# Nanobody binder to a MogA/MoaB family protein

The target is a MogA/MoaB family molybdenum cofactor biosynthesis protein from Halobacteria.

Target sequence: MSPHHDHGVDEVSIALVTISTSRTKATDASGDAIVAAVTDTPGVTLSDRRLVDDDADAIETTLGNLVADPDVDAIVTTGGTGITPDDVTIDVAEDAFEVELPGFGEHFRRRSIEDIGTHAIATRATAGVIDQTVVFCLPGSEAAVTLGTEEIILPEIAHLVAMATR

Starting nanobody, numbered sequentially like the target: QVQLVESGGGLVRPGGSLRLSCAASGSISSFYLMGWYRQAPGKQRELVARITSSGITRYADSVKGRFTISRDNAKNAVYLQMNSLKPEDTAVYYCNADNILDPVEKYWGQGTQVTVSS

Modelled complex:
Amino acid sequence: MSPHHDHGVDEVSIALVTISTSRTKATDASGDAIVAAVTDTPGVTLSDRRLVDDDADAIETTLGNLVADPDVDAIVTTGGTGITPDDVTIDVAEDAFEVELPGFGEHFRRRSIEDIGTHAIATRATAGVIDQTVVFCLPGSEAAVTLGTEEIILPEIAHLVAMATR
Amino acid sequence: QVQLVESGGGLVRPGGSLRLSCAASGSISSFYLMGWYRQAPGKQRELVARITSSGITRYADSVKGRFTISRDNAKNAVYLQMNSLKPEDTAVYYCNADNILDPVEKYWGQGTQVTVSS
């Protein structure tokens, strides 16, 4: 048995980053949904929660700081994943990824197609690894973060973090 | 355009049960997430329960084990079975629907009153 299978139940710490110019922490329903899902998941905790503007430099700085934080195993972002000029999250994240996880975005869009059909092509959800930190980028809607967090991220996060920290 | 109409509220004694229904005027199959929120006087609206199109549920801690959400896409309806009701459950209950695309396109019903009083 490889060492990867022996690490599958360790405590995992997530940092949440909401990317929005219009929201505050008091008005961040999508972030609240992620917090609730994490809180209810054994073996997973939330260590940090940030709100940043739709600004490439701010997003890059925030991701860099969280990647450098030894108490953060994974980062989940919400917002800035569309196709408008202000949607810069995916461009910043993908430039920083050392390893891409294209299966995350593929699974997210496949599930989205069941509900919204071809409109799913406008959702740029993605995931990757920066250094030893796993990063998941979700759209901003509460439905999107519920799909990504509850159906994909939380079921797989312990395994992915174990793989990324080898 | 989808309209959501709640029904089934009313006055009930502590320990009693109610079943809320949310009827949609159109198809709910495009809404990944549907749920029930409640708002007591002077309080902020809070999540009670929600259900995904794949049937995954989440409940507020205060209602776990007492409330059950269910969804019937063929009938364009969402239900909330409320058992073991407490005075603290007194509120206006709102049905809500969201899709994956846009965080600002949430649909809300007009609400139904639930009053739990001896």
């Amino acid at each position: 048995m490889s060492p990867h299978h022996d690490h599958g139940v360790d405590e995992v710490s997530i940092a949440l980053v909401t990317i929005s110019t219009s929201r505050t922490k008091a008005t961040d329903a999508s972030g609240d949904a992620i917090v609730a899902a994490v809180t209810d998941t054994p073996g997973v905790t939330l260590s940090d929660r940030r709100l940043v503007d739709d600004d490439a430099d701010a997003i890059e700085t925030t991701l860099g700081n969280l990647v450098a934080d030894p108490d953060v195993d994974a980062i989940v972002t919400t917002g800035g994943t569309g196709i408008t000029p202000d949607d810069v999250t995916i461009d910043v994240a993908e430039d920083a990824f050392e390893v891409e996880l294209p299966g995350f975005g593929e699974h997210f869009r496949r599930r989205s197609i069941e509900d919204i059909g071809t409109h799913a092509i406008a959702t740029r959800a993605t995931a990757g690894v920066i250094d030893q930190t796993v990063v998941f980028c979700l759209p901003g809607s509460e439905a999107a973060v519920t799909l990504g967090t509850e159906e994909i991220i939380l079921p797989e996060i312990a395994h992915l973090v174990a793989m990324a920290t080898r | 355009q989808v309209q959501l109409v709640e029904s089934g509220g009313g006055l009930v004694r502590p320990g009693g049960s109610l079943r809320l229904s949310c009827a949609a005027s159109g198809s709910i199959s495009s809404f990944y997430l549907m749920g029930w929120y409640r708002q007591a006087p002077g309080k902020q609206r809070e999540l009670v329960a929600r259900i995904t199109s794949s049937g995954i549920t989440r409940y507020a801690d205060s209602v776990k084990g007492r409330f059950t959400i269910s969804r019937d896409n063929a009938k364009n309806a969402v239900y909330l079975q409320m058992n073991s009701l407490k005075p603290e459950d007194t509120a206006v209950y709102y049905c809500n629907a969201d899709n994956i695309l846009d965080p600002v396109e949430k649909y809300w019903g007009q609400g139904t009153q639930v009053t739990v009083s001896s």

Structures and binding outcomes here are all computed by models; none has been measured, so none should be taken as an experimental finding.

## 1. R58H, N99W, D102L, P103L

It is through R58H in CDR2 and N99W, D102L and P103L in CDR3 that the binder is modified, and its predicted affinity for the target falls sharply. The baseline stays as it is. Before the swaps, the binder's R58 forms salt bridges with the target's D40 and E150 and lies against A36 and A37. P103 packs against the target's S141, while N99 and D102 make only marginal contact. The model gives no dependable placement for the variant, so its new contacts can't be read. A likely contributor is the loss of arginine's full positive charge between two target acids, since histidine is shorter and mostly neutral. The three CDR3 swaps may matter too.

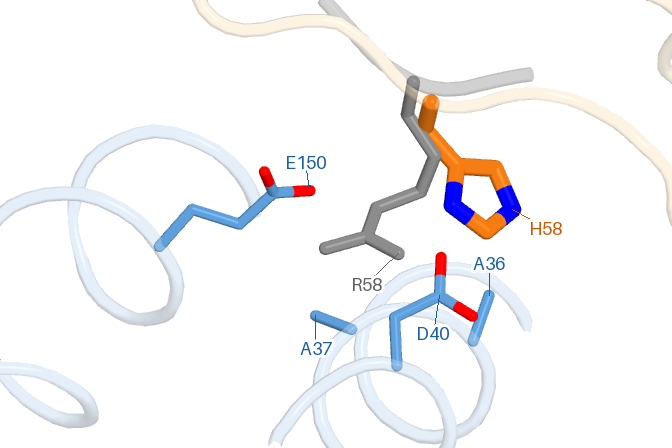
Close-up of R58H, with the old side chain gray, the new one orange and the target's A36, A37, D40 and E150 blue. Throughout, dashed lines are the polar contacts of just the one model drawn; only those that persist from model to model count as bonds in the text.

## 2. S54D, P103K

With S54D in CDR2 and P103K in CDR3 applied, binding to the target is presumably enhanced. Both swaps are carried forward into the new baseline. S54 starts with an H-bond to the target's E151. As D54 it forms a salt bridge with the target's R111, though it also sits near the like-charged E114 and E151. At 103, proline's packing on the target's S141 gives way to a lysine salt bridge with D87. Elsewhere, the side chain of D98 gains an H-bond to the backbone of A143, N99 now packs on I116, and L101 pairs backbone to backbone with S141. The two new charge pairs plausibly help, but the trial doesn't separate them.

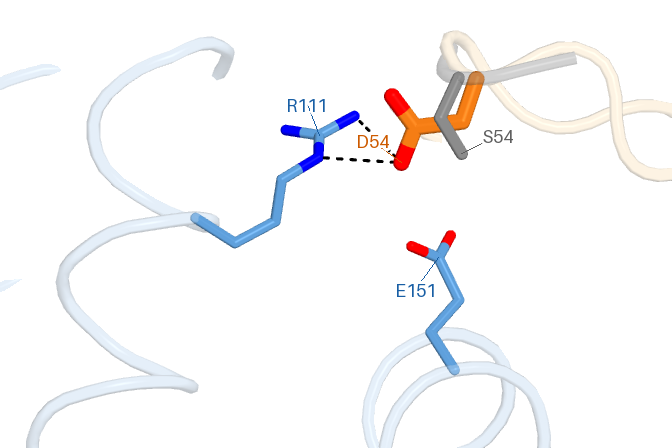
Close-up of S54D beside the target's R111 and E151.

## 3. D54Y, D102Y

The affinity of the variant carrying D54Y in CDR2 and D102Y in CDR3 is estimated to be far lower than that of the baseline, which is kept. In the baseline, D54 pairs with the target's R111. D102 sits in a glycine-rich loop of the target: its side chain H-bonds to T81 and to the backbone of G80, T81 and G140, and it packs on T81, G82 and P139. It does this despite the like charge of D87 nearby. No reliable pose emerges for the variant. Tyrosine is much larger than aspartate and carries no negative charge, so it probably can't replace either set of contacts.

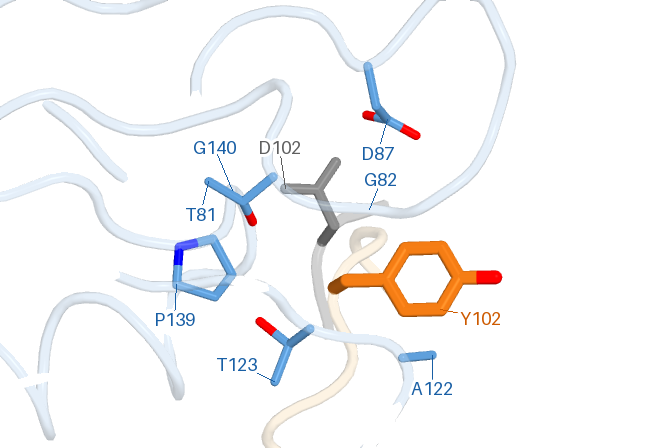
Close-up of D102Y with the target's T81, G82, D87, A122, T123, P139 and G140.

## 4. Y32G, L33Q

Introduced into this binder, Y32G and L33Q, neighbors in CDR1, are predicted to be a severe setback for binding. The baseline is unchanged. Y32 packs across the target's R111, D115, A143, T146 and L147 and H-bonds to E151. L33 lies against E142 and A143. The modelled variant has no trustworthy position on the target. Glycine has no side chain to fill tyrosine's place, and glutamine puts a polar group where leucine is greasy, so a loss of packing is the probable reason. Which swap costs more is unknown.

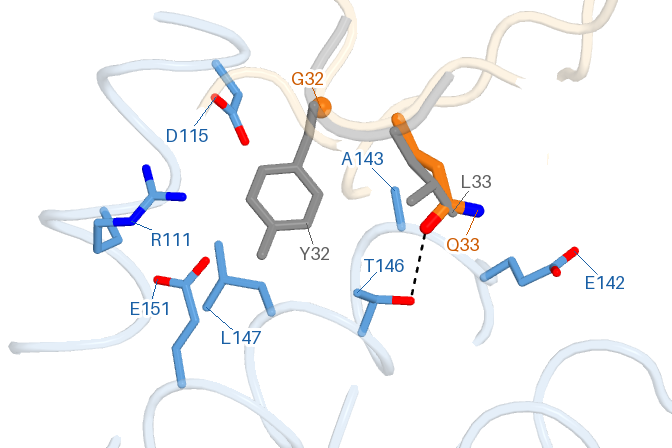
Close-up of Y32G and L33Q with the target's R111, D115, E142, A143, T146, L147 and E151.

## 5. Y32K, R50N, T52D, I100L

Assessed together: Y32K in CDR1, R50N and T52D in CDR2, and I100L in CDR3; the binder is predicted to underperform the baseline by a wide margin. None of the four is kept. Y32 holds the packing and the E151 H-bond described above, and I100 fills a mostly nonpolar patch formed by the target's F108, S112, A143, A144 and L147. R50 and T52 make only slight contact in this baseline. The variant's placement is too uncertain to show what replaces these contacts. Lysine lacks tyrosine's aromatic ring, which may explain part of the drop. I100L is a mild change by comparison, but its own effect can't be isolated.

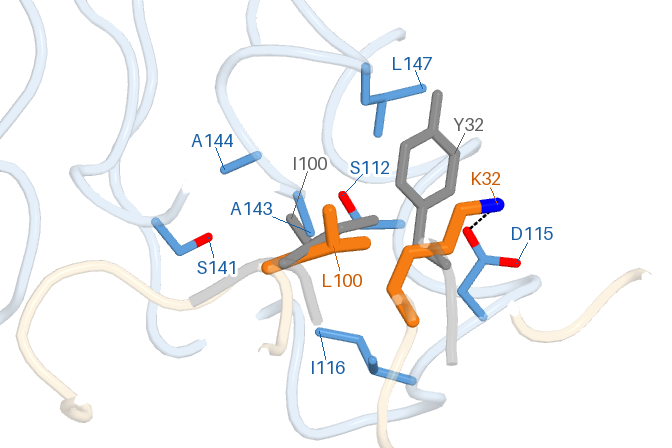
Close-up of Y32K and I100L with the target's S112, D115, I116, S141, A143, A144 and L147.

## 6. S53T, D98L

It is through S53T in CDR2 and D98L in CDR3 that the binder is modified, and its predicted affinity for the target falls steeply. The baseline stands. S53 H-bonds to the target's R111 and D115. The side chain of D98 H-bonds to the backbone of E142 and A143, even with E142's like charge close by. With the variant, the model can't settle on an interface. Leucine's side chain can't form H-bonds, so D98L probably forfeits those to the target's backbone. Threonine keeps a hydroxyl but is bulkier, and its share of the loss is unclear.

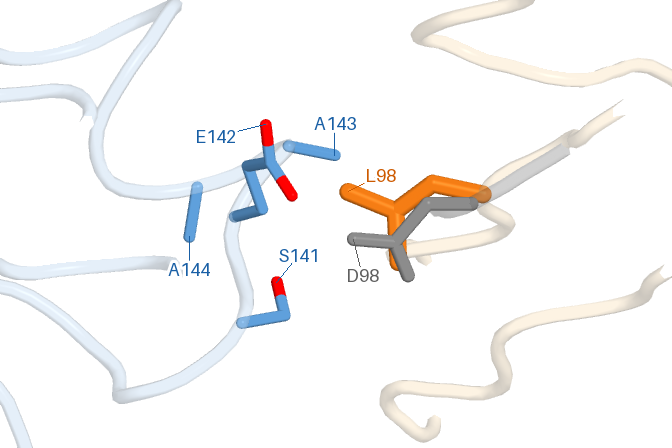
Close-up of D98L, the variant laid onto the earlier design's pose, with the target's S141, E142, A143 and A144.

## 7. T52A, R58F

With T52A and R58F applied, both in CDR2, binding to the target is presumably much reduced. The baseline carries on without them. T52 only grazes the target's T146 and E151. R58 does more, packing on A36 and bridging to both D40 and E150. No firm pose is available for the variant. Phenylalanine is large but uncharged, so it can't answer the target's two acids; that is the likelier source of the loss, though T52A is not tested apart from it.

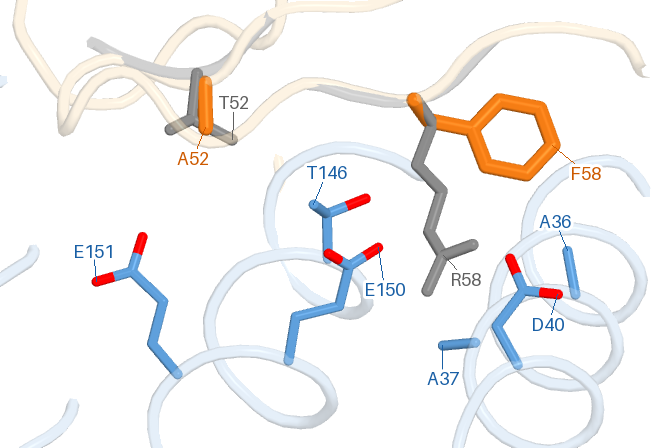
Close-up of T52A and R58F, the variant laid onto the earlier design's pose, with the target's A36, A37, D40, T146, E150 and E151.

## 8. I56H, L101S

The affinity of the variant carrying I56H in CDR2 and L101S in CDR3 is estimated to be higher than that of the baseline. Both swaps are carried forward. I56 packs on the target's E151, whereas H56 hardly reaches it. At 101, the contacts are the same before and after: H-bonds from the binder's own backbone to the target's S141, including a backbone-to-backbone pair. D102 meanwhile loses an H-bond to the backbone of G80 and its packing on P139. The listed contacts therefore don't explain the gain. They do suggest that leucine's side chain at 101 is dispensable here, since the backbone does the work.

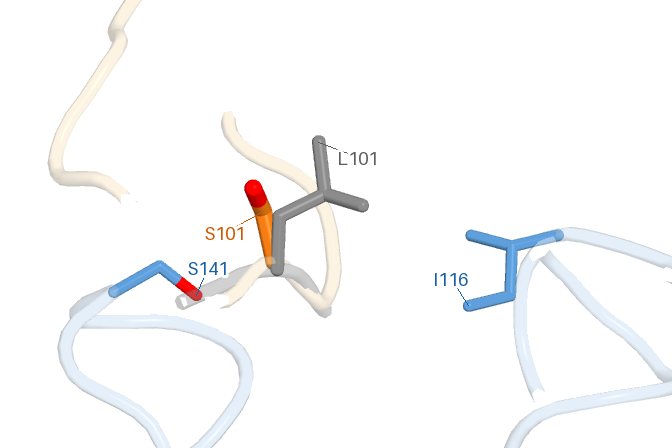
Close-up of L101S with the target's I116 and S141.

## 9. R50L, S53G, R58P, D98S

Introduced into this binder, R50L, S53G and R58P in CDR2 and D98S in CDR3 are predicted to be a major setback for binding. The baseline remains as it was. R50 now forms a salt bridge with the target's E150, and R58 bridges to D40 and E150. S53 H-bonds to R111 and D115, and D98's side chain to the backbone of E142 and A143. The variant gets no well-defined pose. Two arginines facing acidic target residues become uncharged at once, which offers a reasonable explanation, though the other two swaps also touch working contacts.

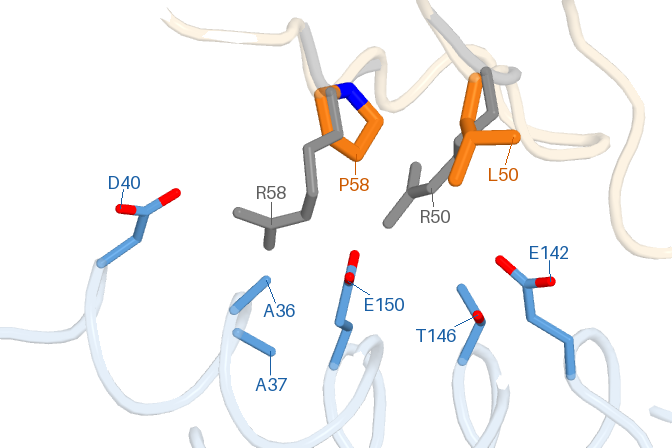
Close-up of R50L and R58P, the variant laid onto the earlier design's pose, with the target's A36, A37, D40, E142, T146 and E150.

## 10. S29L, D54S

Assessed as a pair: S29L in CDR1 and D54S in CDR2; the binder is predicted to underperform the baseline badly. Neither is adopted. S29 has no steady contact with the target. D54 has its salt bridge with R111 and its uneasy closeness to E114 and E151. The variant's interface is not resolved with any certainty. Serine gives up the charge that pairs with R111, but it also removes the clash of like charges, so D54S alone is not an obvious culprit. The contacts leave the size of this drop unexplained.

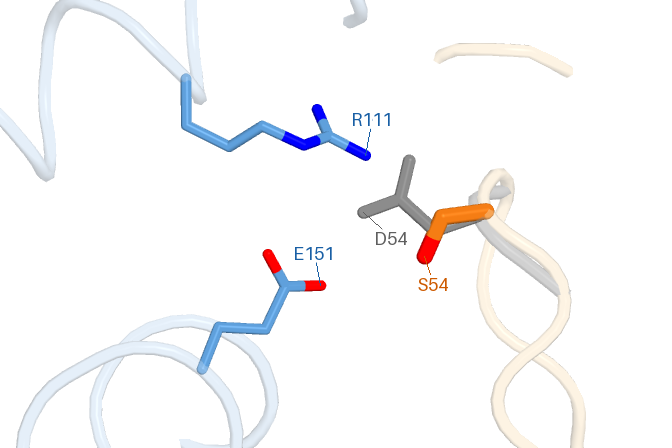
Close-up of D54S, the variant laid onto the earlier design's pose, with the target's R111 and E151.

## 11. Y32L, L33V, S53I, S101G

It is through Y32L and L33V in CDR1, S53I in CDR2 and S101G in CDR3 that the binder is modified, and its predicted affinity for the target falls heavily. The baseline holds. Y32 again supplies broad packing and the H-bond to the target's E151, L33 packs on E142 and A143, S53 H-bonds to R111 and D115, and S101 meets S141 through its backbone. The variant can't be placed with assurance. Leucine at 32 is still nonpolar but has neither ring nor hydroxyl, and isoleucine at 53 can't H-bond through its side chain. These losses probably add up.

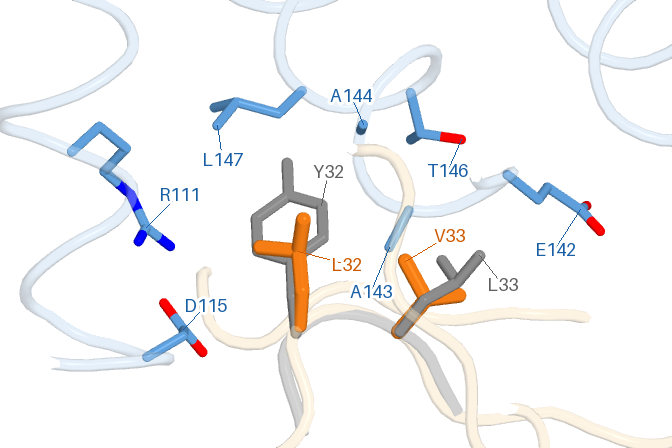
Close-up of Y32L and L33V, the variant laid onto the earlier design's pose, with the target's R111, D115, E142, A143, A144, T146 and L147.

## 12. S30R, D54S, N99L, D102E

With S30R in CDR1, D54S in CDR2, and N99L and D102E in CDR3 applied, binding to the target is presumably enhanced. All four are carried forward. S30 has little contact, but R30 forms a salt bridge with the target's D115 and H-bonds to the backbone of E114. S54 H-bonds to R111 and E151. L99 keeps a backbone H-bond to S141 but loses N99's packing on I116. E102 stays in the glycine-rich loop, bonding to T81 and the backbone of G80, T81 and G82, and it packs on P139 too. R58's packing on A36 and I100's on L147 are lost. The new positive charge beside D115 is a plausible source of the gain, but the four swaps are not separated.

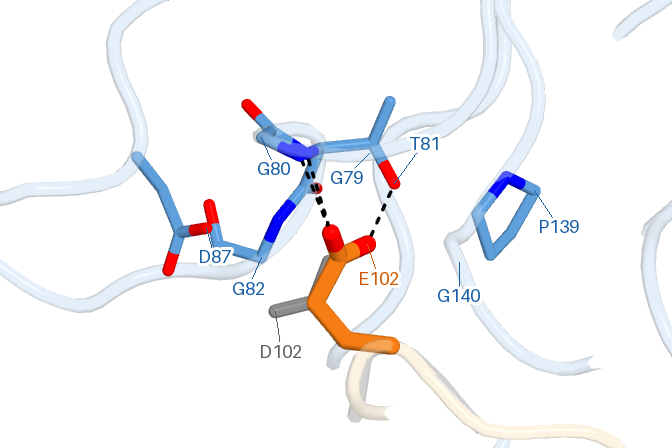
Close-up of D102E with the target's G79, G80, T81, G82, D87, P139 and G140.

## 13. L33K, K103Y

The affinity of the variant carrying L33K in CDR1 and K103Y in CDR3 is estimated to be far lower than that of the baseline, which is retained. L33 packs on the target's E142, A143 and T146; K103 is now only marginally in contact with S141. In the variant, K33 lies near the target's S47 and D48 and Y103 packs on V35, so the binder is modelled on a different part of the surface. E102 also loses its backbone pairing with G140. A charged lysine is a poor substitute for leucine in a packed spot, which may help dislodge the binder.

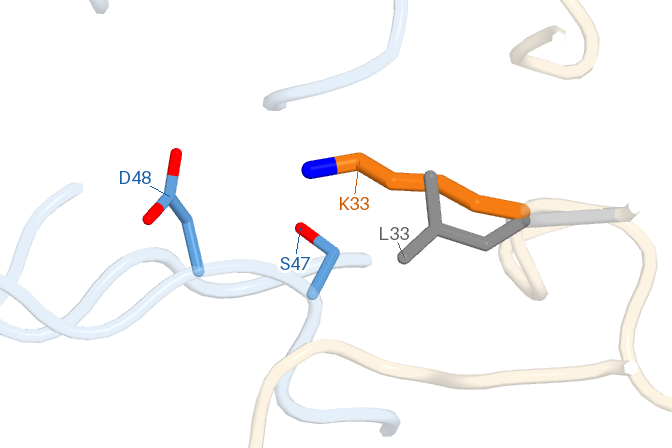
Close-up of L33K, the old binder laid onto the new pose, with the target's S47 and D48.

## 14. S29Q, Y32V, R58K, L99M

Introduced into this binder, S29Q and Y32V in CDR1, R58K in CDR2 and L99M in CDR3 are predicted to be a serious setback for binding. The baseline is left alone. Q29 keeps S29's packing on the target's I116 and adds contact and an H-bond with H119. V32 retains only D115 and A143, losing T146, L147 and E151 along with the H-bond. K58 still bridges to D40 but no longer to E150. The backbone H-bond from 99 to S141 persists. Valine is smaller than tyrosine and has no hydroxyl, so the thinner contact at 32 is a likely cause, with the lost bridge at 58 another.

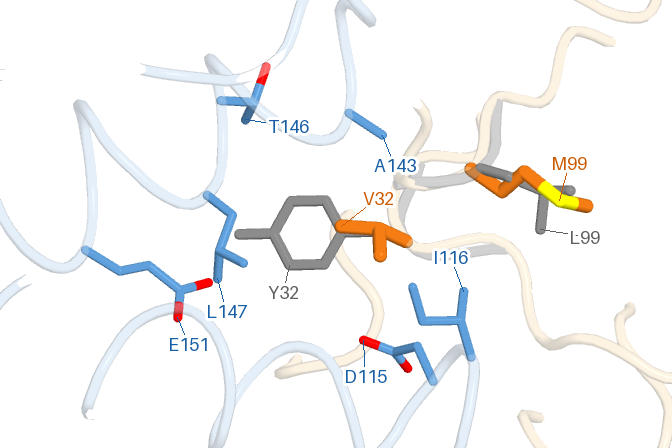
Close-up of Y32V and L99M with the target's D115, I116, A143, T146, L147 and E151.

## 15. H56Y, S101M

Assessed next: H56Y in CDR2 and S101M in CDR3; the binder is predicted to underperform the baseline, which therefore stays. Y56 packs on the target's E151 just as H56 does, and M101 keeps both backbone H-bonds to S141. The changes appear elsewhere: I100 no longer packs on I116, and E102 loses its contacts with G82 while gaining an H-bond to the backbone of G140. The swapped residues' own contacts don't account for the decline. Methionine's greater bulk may disturb the neighboring CDR3 residues, but that is only a possibility.

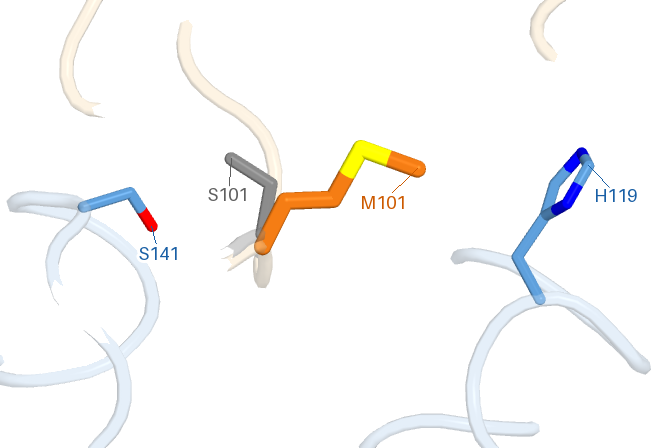
Close-up of S101M with the target's H119 and S141.

## Final design

The best design is the one from trial 12, which combines the swaps kept in trials 2, 8 and 12. Position 54 is back to its original serine. Its predicted binding is far better than the starting nanobody's.

Final sequence: QVQLVESGGGLVRPGGSLRLSCAASGSISRFYLMGWYRQAPGKQRELVARITSSGHTRYADSVKGRFTISRDNAKNAVYLQMNSLKPEDTAVYYCNADLISEKVEKYWGQGTQVTVSS

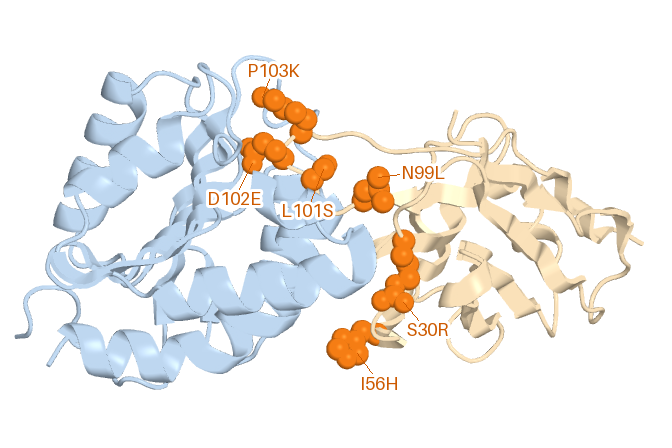
The whole final complex, target pale blue and binder pale orange, with the side chains that differ from the start as orange spheres.

## What this target wants from a binder

Every trial changes several residues together, so these lessons are what the predictions favor, not proof for any single position.

The target offers many acids, and the predictions favor arginines to meet them: R58 for D40 and E150, R50 for E150, and R30 for D115. Replacing R58 with histidine, phenylalanine, proline or even lysine always accompanies a large predicted loss.

Between the acids lies a less polar surface. It favors tyrosine at 32, which packs broadly and H-bonds to E151, leucine at 33 and isoleucine at 100. Small, charged or merely greasy replacements at 32 all appear in failing combinations.

CDR3 also needs acids that H-bond to the target's backbone: D98 at E142 and A143, and D102 or E102 in the glycine-rich loop. Leucine or tyrosine at 102, and leucine or serine at 98, are best avoided.

Other positions are more forgiving or less clear. Serine and aspartate both occur at 54 in improved designs, while tyrosine there coincides with a large loss. Serine at 53 is the safe choice. At 101 the backbone makes the contacts, and serine fares better than glycine or methionine in the combinations tried. Lysine at 103 and histidine at 56 arrive with gains, but their own contributions remain unsettled.